Q: What is the target, and how does the starting design sit on it?

The target is 6-carboxy-5,6,7,8-tetrahydropterin synthase from bacterium HR15: MVVEEGYMSYRIGKRFTFCASHQLEELPEGHPCRRLHGHTYQVEVVLAADKLDEAGMVVDFHQVKQWIEPLIQSRFDHRHLNDWLPQPTAERIAQVIYESLQAQLPAHIHCVEVRVWESDTSWASYVADAGIIPPKEVNR

The starting design is an 80-residue minibinder: GHHHEEEVAEALREILRRLEESGGSEETKEEAVDILEELLDRFGITNAELFDYAMDLAKPEQFMIFLEVMLRLRARRAQQ

Predicted complex (target, then binder):
Amino acid sequence: MVVEEGYMSYRIGKRFTFCASHQLEELPEGHPCRRLHGHTYQVEVVLAADKLDEAGMVVDFHQVKQWIEPLIQSRFDHRHLNDWLPQPTAERIAQVIYESLQAQLPAHIHCVEVRVWESDTSWASYVADAGIIPPKEVNR
Amino acid sequence: GHHHEEEVAEALREILRRLEESGGSEETKEEAVDILEELLDRFGITNAELFDYAMDLAKPEQFMIFLEVMLRLRARRAQQ
Repeated sequence: MVVEEGYMSYRIGKRFTFCASHQLEELPEGHPCRRLHGHTYQVEVVLAADKLDEAGMVVDFHQVKQWIEPLIQSRFDHRHLNDWLPQPTAERIAQVIYESLQAQLPAHIHCVEVRVWESDTSWASYVADAGIIPPKEVNR
Repeated sequence: GHHHEEEVAEALREILRRLEESGGSEETKEEAVDILEELLDRFGITNAELFDYAMDLAKPEQFMIFLEVMLRLRARRAQQ
């Protein structure tokens, strides 16, 4: 893991929930997820800024709600995702929510991750950074 | 009652129509970014407000193309 000296930032996170249906039509014939089915999704968005505002926040959590809830209500909640999103996997859902949030943010705030749970135990995310640096080569 | 709401909505409908009609051509996307930037400046609205107007107006088939345009707009303004 690489940490840049002298760089510090603040992060905040907020979670949202929606219910939607989808079909994953590219899966092999007979796979149950090819059929119409649904999930209750949980979404976590993570925002970052280098500086806090006068109230000591990255941004008010209520404002984060204002950026996200119209998108969720309009495109996701109680929707059949295939109607507008090709191959609506948890990964693509995470990407769309990330990009939608990033498009709305003021310049000093950045979206760094959106994570989408398809169940209590299964999630996918879309992240701004490359993640952990690969380990050294295996000795032979 | 904001007069700007009607003008912004009408401009967005035209942009969405052109984006859909062109199949999201590069030329049309760049024109859309120019027009949206002018809307932001002329009416003093934020990217978030513009996005909210589009949520009410965009058809399912228009949303993904529009999202790409909004990301370009943000990237352009972040470089200013």

A: Nothing here is measured in a lab: structures and outcomes alike come from a model's predictions. The binder lays its third and fourth helices across a mostly helical surface. Its N47, A48 and F51 gather around target Q104, while M55, A58, F63 and M64 cover the region of target L71, R75 and W84. Further along helix 4, binder L67, L71 and R74 follow the target from E99 into the loop holding I109.

Q: What does F63→V do?

A: Binder F63, in helix 4, rests against target L71, R75 and W84. The design ranks far lower than the start. Valine reaches only W84, and binder M55 and M64 lose contacts too, which suggests that the large ring seats this whole patch.

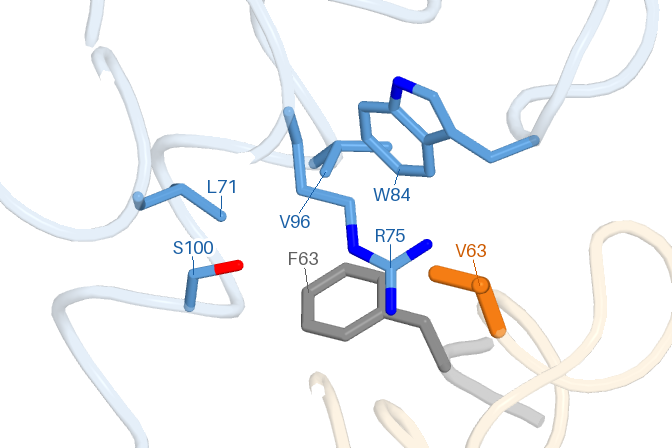
F63→V beside target L71, R75 and W84, with the old side chain gray, the new one orange and target residues blue. Throughout, dashed lines are the polar contacts of just the one model drawn; the text counts only contacts that most of the models share.

Q: And R74→I?

A: Binder R74 lies against target Q102 and A103 and hydrogen-bonds to the backbone of Q102, L105, P106 and I109. Predicted binding is greatly reduced, and the model cannot place the binder reliably. Arginine probably caps the carbonyls exposed where the target helix ends, which a hydrocarbon side chain cannot do.

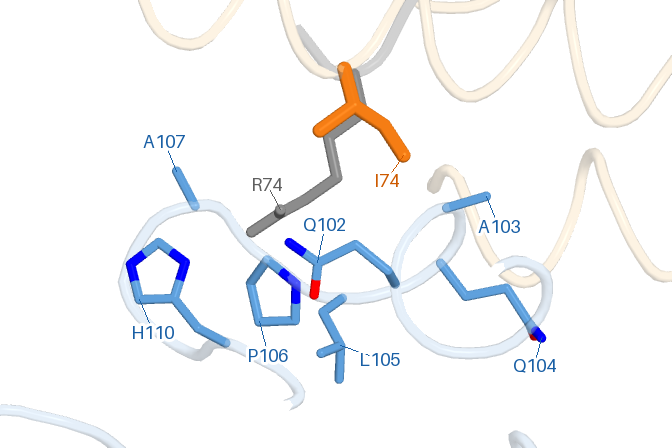
R74→I laid onto the earlier pose, near target Q102, L105 and P106.

Q: What about A48→G, in helix 3?

A: Binder A48 touches target Q104. Predicted binding is essentially unchanged, so the start remains the incumbent, the best design so far. Glycine only grazes Q104, implying that the methyl group adds little.

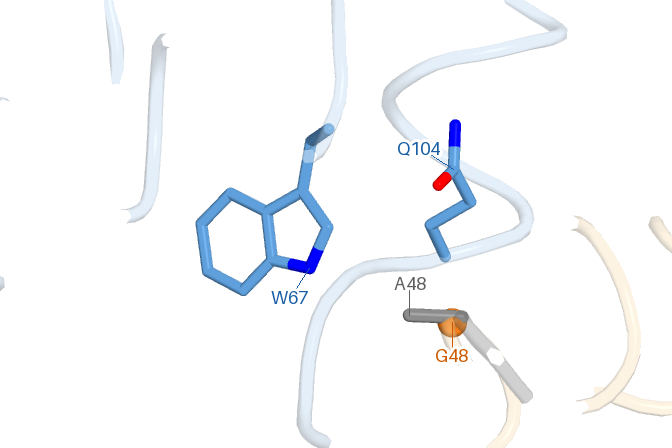
A48→G beside target W67 and Q104.

Q: How does M55→L fare?

A: Binder M55 sits against target L71 and R75, and its backbone hydrogen-bonds to R75. The design comes out ahead in the prediction and becomes the incumbent. Leucine keeps those contacts and adds target P70. Its branched, less flexible side chain may fit this nonpolar surface more snugly.

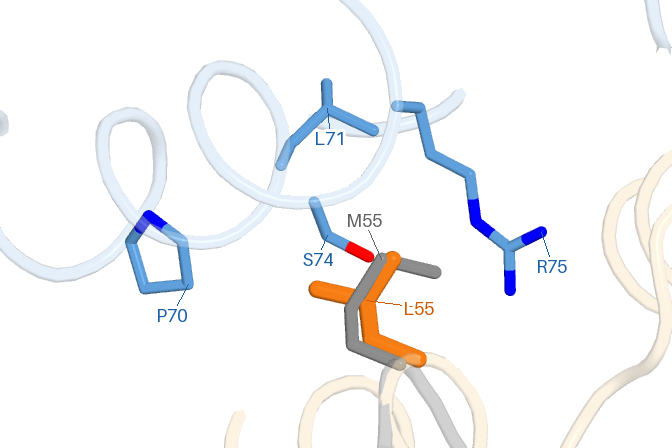
M55→L among target P70, L71, S74 and R75.

Q: What happens with A54→G and L67→V together?

A: Binder A54 just brushes target R75, while L67 lies on target E99 and S100. Predicted affinity falls sharply against the incumbent. No dependable pose emerges, so there are no contacts to explain the loss or assign it to either substitution.

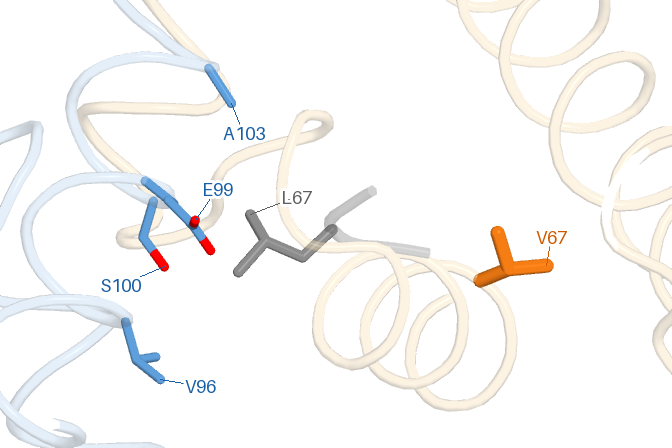
L67→V laid onto the earlier pose, near target E99 and S100.

Q: And L67→V paired with D52→Q?

A: Binder D52 is at the edge of contact with target P70 and Q104, and L67 again starts on target E99 and S100. This design ranks higher, and both substitutions carry forward. Q52 leans on P70 and hydrogen-bonds to Q104, while V67 keeps only E99. The longer, neutral amide plausibly bridges a gap, though its effect is not isolated. Valine at 67 is evidently acceptable in this setting.

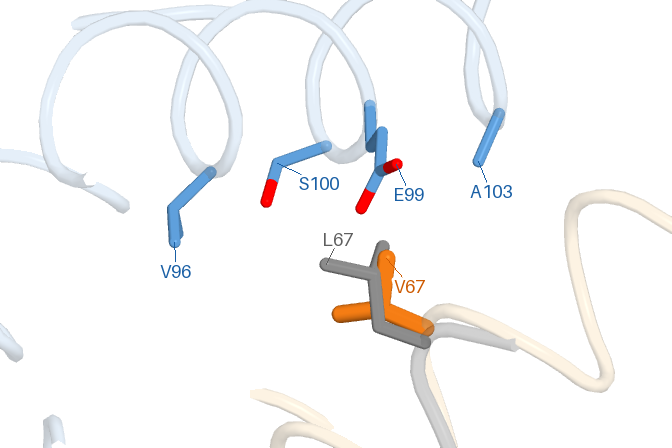
L67→V beside target V96, E99, S100 and A103.

Q: What comes of E6→R with A54→G?

A: In the incumbent, neither E6 in helix 1 nor A54 in helix 3 holds a lasting contact with the target. The design is much less likely to bind, by the model. The new residues make none either, but the pose shifts: binder Q52 loses target P70 and Q104, and R74 loses its bond to target Q102. The cause seems indirect, perhaps altered charge or helix flexibility.

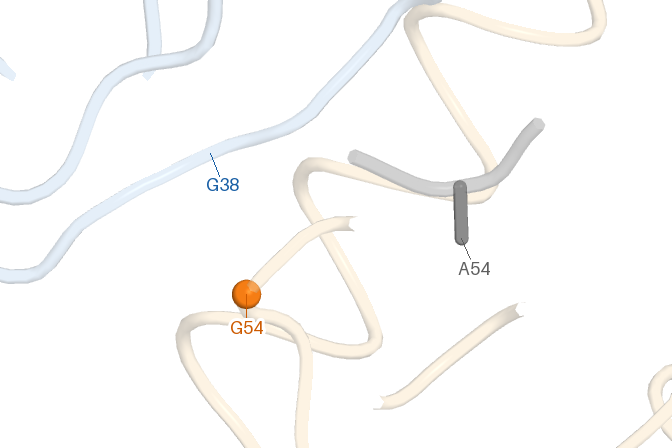
A54→G with the old binder laid onto the new pose and target G38 drawn.

Q: How about N47→S and M70→V?

A: Binder N47 rests on target Q104, and M70 skims target A103. The pair comes out far behind in the prediction. V70 now presses on A103, but S47 leaves Q104 and only brushes A103. Losing the asparagine contact may outweigh the gain, although either substitution could be responsible.

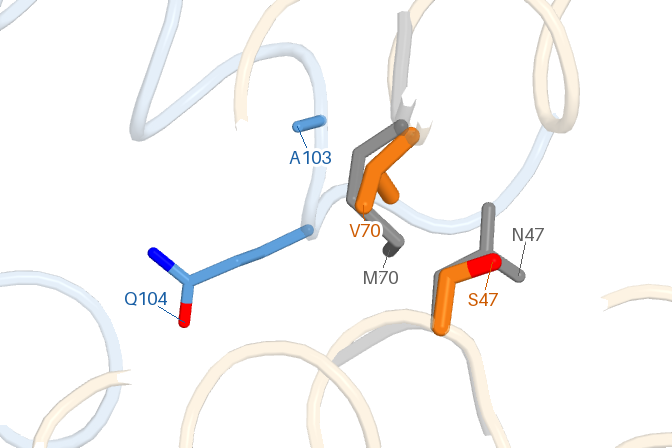
N47→S and M70→V beside target A103 and Q104.

Q: What do P60→G, F63→I, M70→Y and L71→Y do to helix 4?

A: Binder P60 touches target W84, and F63 spans target L71, R75 and W84. Binder M70 grazes target A103, and the binder's own L71 covers target E99, Q102 and A103. The design ranks far lower. In a different pose, G60 leaves W84, I63 keeps only W84, Y70 meets A103, and Y71 scarcely reaches target E99 and Y126. Thinner packing at both ends of the patch is a likely reason.

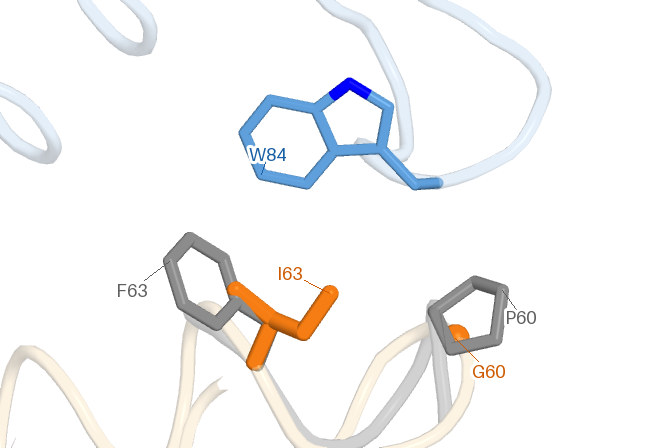
F63→I and P60→G near target W84, with the old binder laid onto the new pose.

Q: And N47→S, A48→N, P60→I and V67→L?

A: Binder N47 and A48 both meet target Q104, P60 meets target W84, and V67 target E99. Predicted affinity falls steeply. Yet N48 adds target W67 and a hydrogen bond to Q104, I60 keeps W84, and L67 regains target S100. Against that, S47 makes only faint contact and binder R74 loses its bond to target P106. Those losses may matter more than the additions.

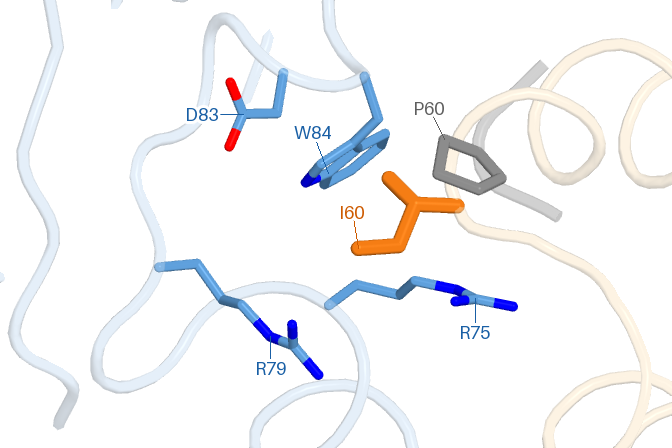
P60→I near target R75, D83 and W84.

Q: What is the effect of A48→K with L71→H?

A: Binder A48 sits on target Q104, and binder L71 on target E99, Q102 and A103. Predicted binding is strongly reduced. K48 turns to target Q66 and W67, and binder Q52 gains a bond to the Q66 backbone, but H71 hardly touches leucine's former partners. A polar ring may cover that helix face poorly, though the lysine could also contribute.

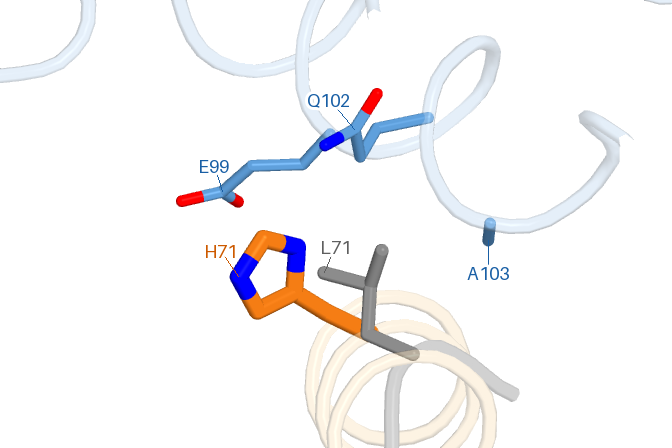
L71→H beside target E99, Q102 and A103.

Q: What about Q52→I, A58→S, F63→E and R74→M?

A: Binder Q52 engages target P70 and Q104, and the A58 backbone bonds to target R75. F63 fills the patch by target W84, and R74 bonds to the target's backbone. This design is far less likely to bind, by the model, which settles on no clear pose. It removes hydrogen-bonding side chains and puts a charge in a largely nonpolar site, and either could be costly.

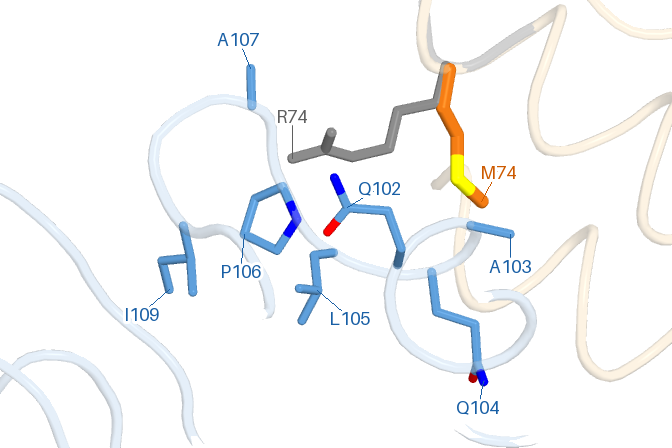
R74→M laid onto the earlier pose, near target Q102, L105, P106 and I109.

Q: How do Y53→L, A54→G, M64→L and Q79→A turn out?

A: Of these binder residues, only M64 touches the target consistently, at W84 and V96. Predicted affinity rises, and the incumbent takes on all four substitutions. L64 keeps both partners and adds target L85, while binder L71 slips off target A103. A better hydrophobic fit at 64 is plausible but not isolated. Glycine at 54, present in two earlier losses, is tolerated in this company.

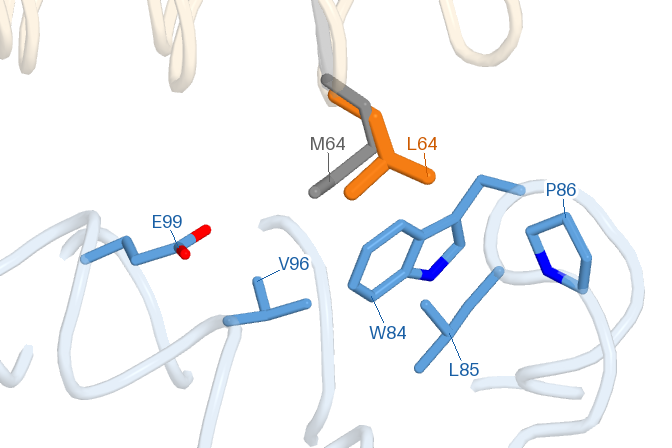
M64→L among target W84, L85 and V96.

Q: What follows from A48→E, F51→V, A58→Y and A79→E?

A: Binder A48 touches target Q104, and F51 spreads over target S100, A103 and Q104. A58 bonds through its backbone to target R75, and A79 has no regular partner. The design comes out well behind in the prediction. E48 hydrogen-bonds to target W67, Y58 keeps the backbone bond, and V51 loses S100. Binder P60 and V67 gain contacts, but F63 loses target R75 and W84, and L64 loses target L85. The central packing appears to be disturbed.

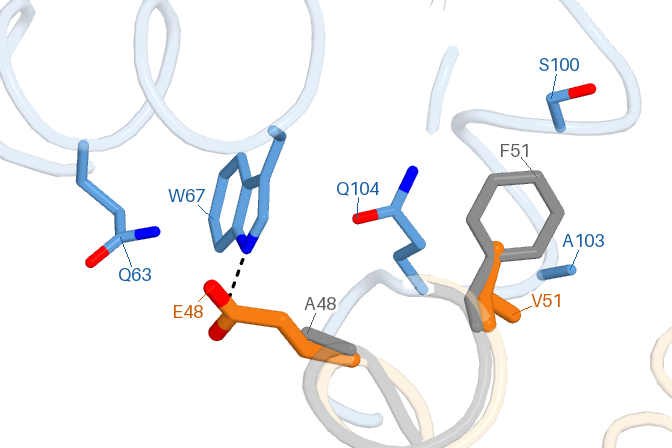
F51→V and A48→E near target W67, S100, A103 and Q104.

Q: And K59→I alone?

A: Binder K59, in the loop between helices 3 and 4, only grazes target R75. The design ranks about level, and the incumbent stays. Isoleucine touches R75 just as lightly, so this side chain probably matters little to the interface.

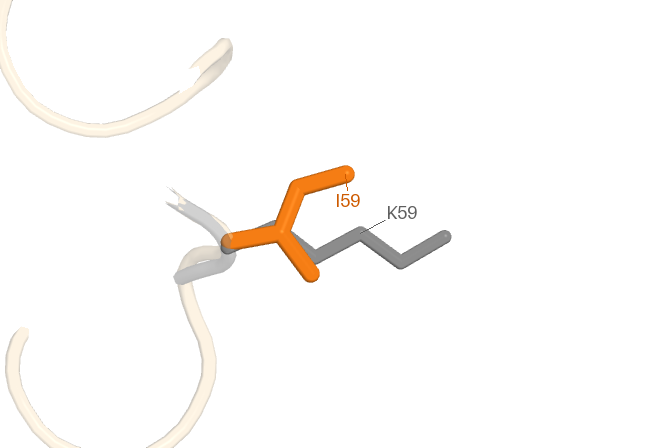
K59→I, with no target residue close enough to be drawn.

Q: What do A48→V, F51→M, A79→H and Q80→K give?

A: Binder A48 and F51 share target Q104, with F51 also on target S100 and A103, while A79 and Q80 stay off the interface. Predicted binding is reduced. V48 adds target W67, but M51 loses A103. Binder N47 trades Q104 for a bond to the A103 backbone, P60 gains target W84, and Q52 loses target P70 and Q104. A looser hold around Q104 may explain the drop.

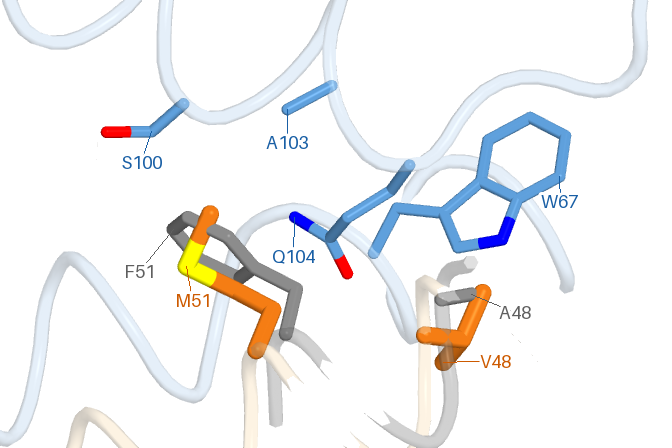
F51→M and A48→V beside target W67, S100, A103 and Q104.

Q: How about A48→P, F51→Y, F63→M and R74→L?

A: Binder A48 and F51 flank target Q104, F63 lies on target L71, R75 and W84, and R74 bonds to the target loop. The design ranks far lower, with no trustworthy pose. That fits the other replacements of R74, although proline in a helix or either altered ring could also hurt.

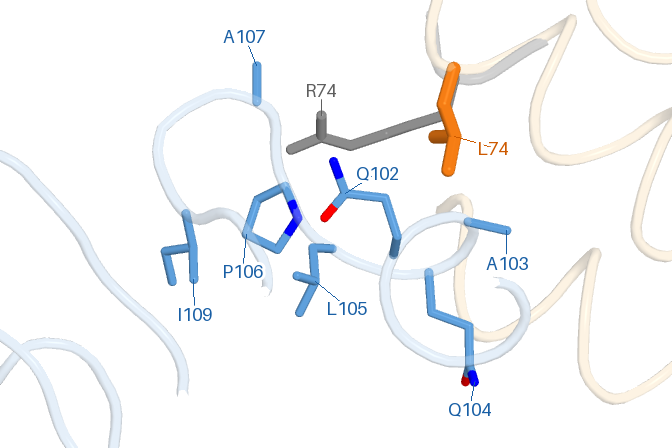
R74→L laid onto the earlier pose, near target Q102, L105, P106 and I109.

Q: Which design is best overall?

A: The one carrying D52→Q, Y53→L, A54→G, M55→L, M64→L, L67→V and Q79→A. It ranks far higher than the start, and its interface is predicted with confidence.

Its sequence is: GHHHEEEVAEALREILRRLEESGGSEETKEEAVDILEELLDRFGITNAELFQLGLDLAKPEQFLIFVEVMLRLRARRAAQ

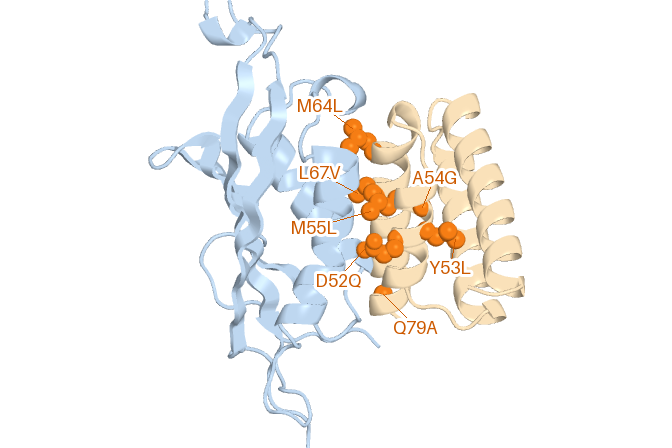
The final complex, with the target pale blue, the binder pale orange and side chains that differ from the start as orange spheres.

Q: So what does this target want from a binder?

A: The predictions favor two anchors, each supported by a single substitution: arginine at binder 74, bonding to the backbone of target Q102, L105, P106 and I109, and phenylalanine at 63, against target L71, R75 and W84. They also prefer leucine to methionine at 55, where it reaches target P70.

With less certainty, because these positions change in groups, they favor glutamine at binder 52, bonding to target Q104 and the W67 backbone, and N47 and F51 around that same Q104. Aliphatic side chains suit helix 4, with L64 by target W84, L85 and V96, and binder V67 and L71 by target E99.

Glycine at binder 48 and isoleucine at 59 make little difference. What the predictions discourage is a nonpolar residue at 74, a smaller or charged one at 63, probably polar rings at 71, and new contacts at the rim, such as with target W67, that come at the expense of the central ones.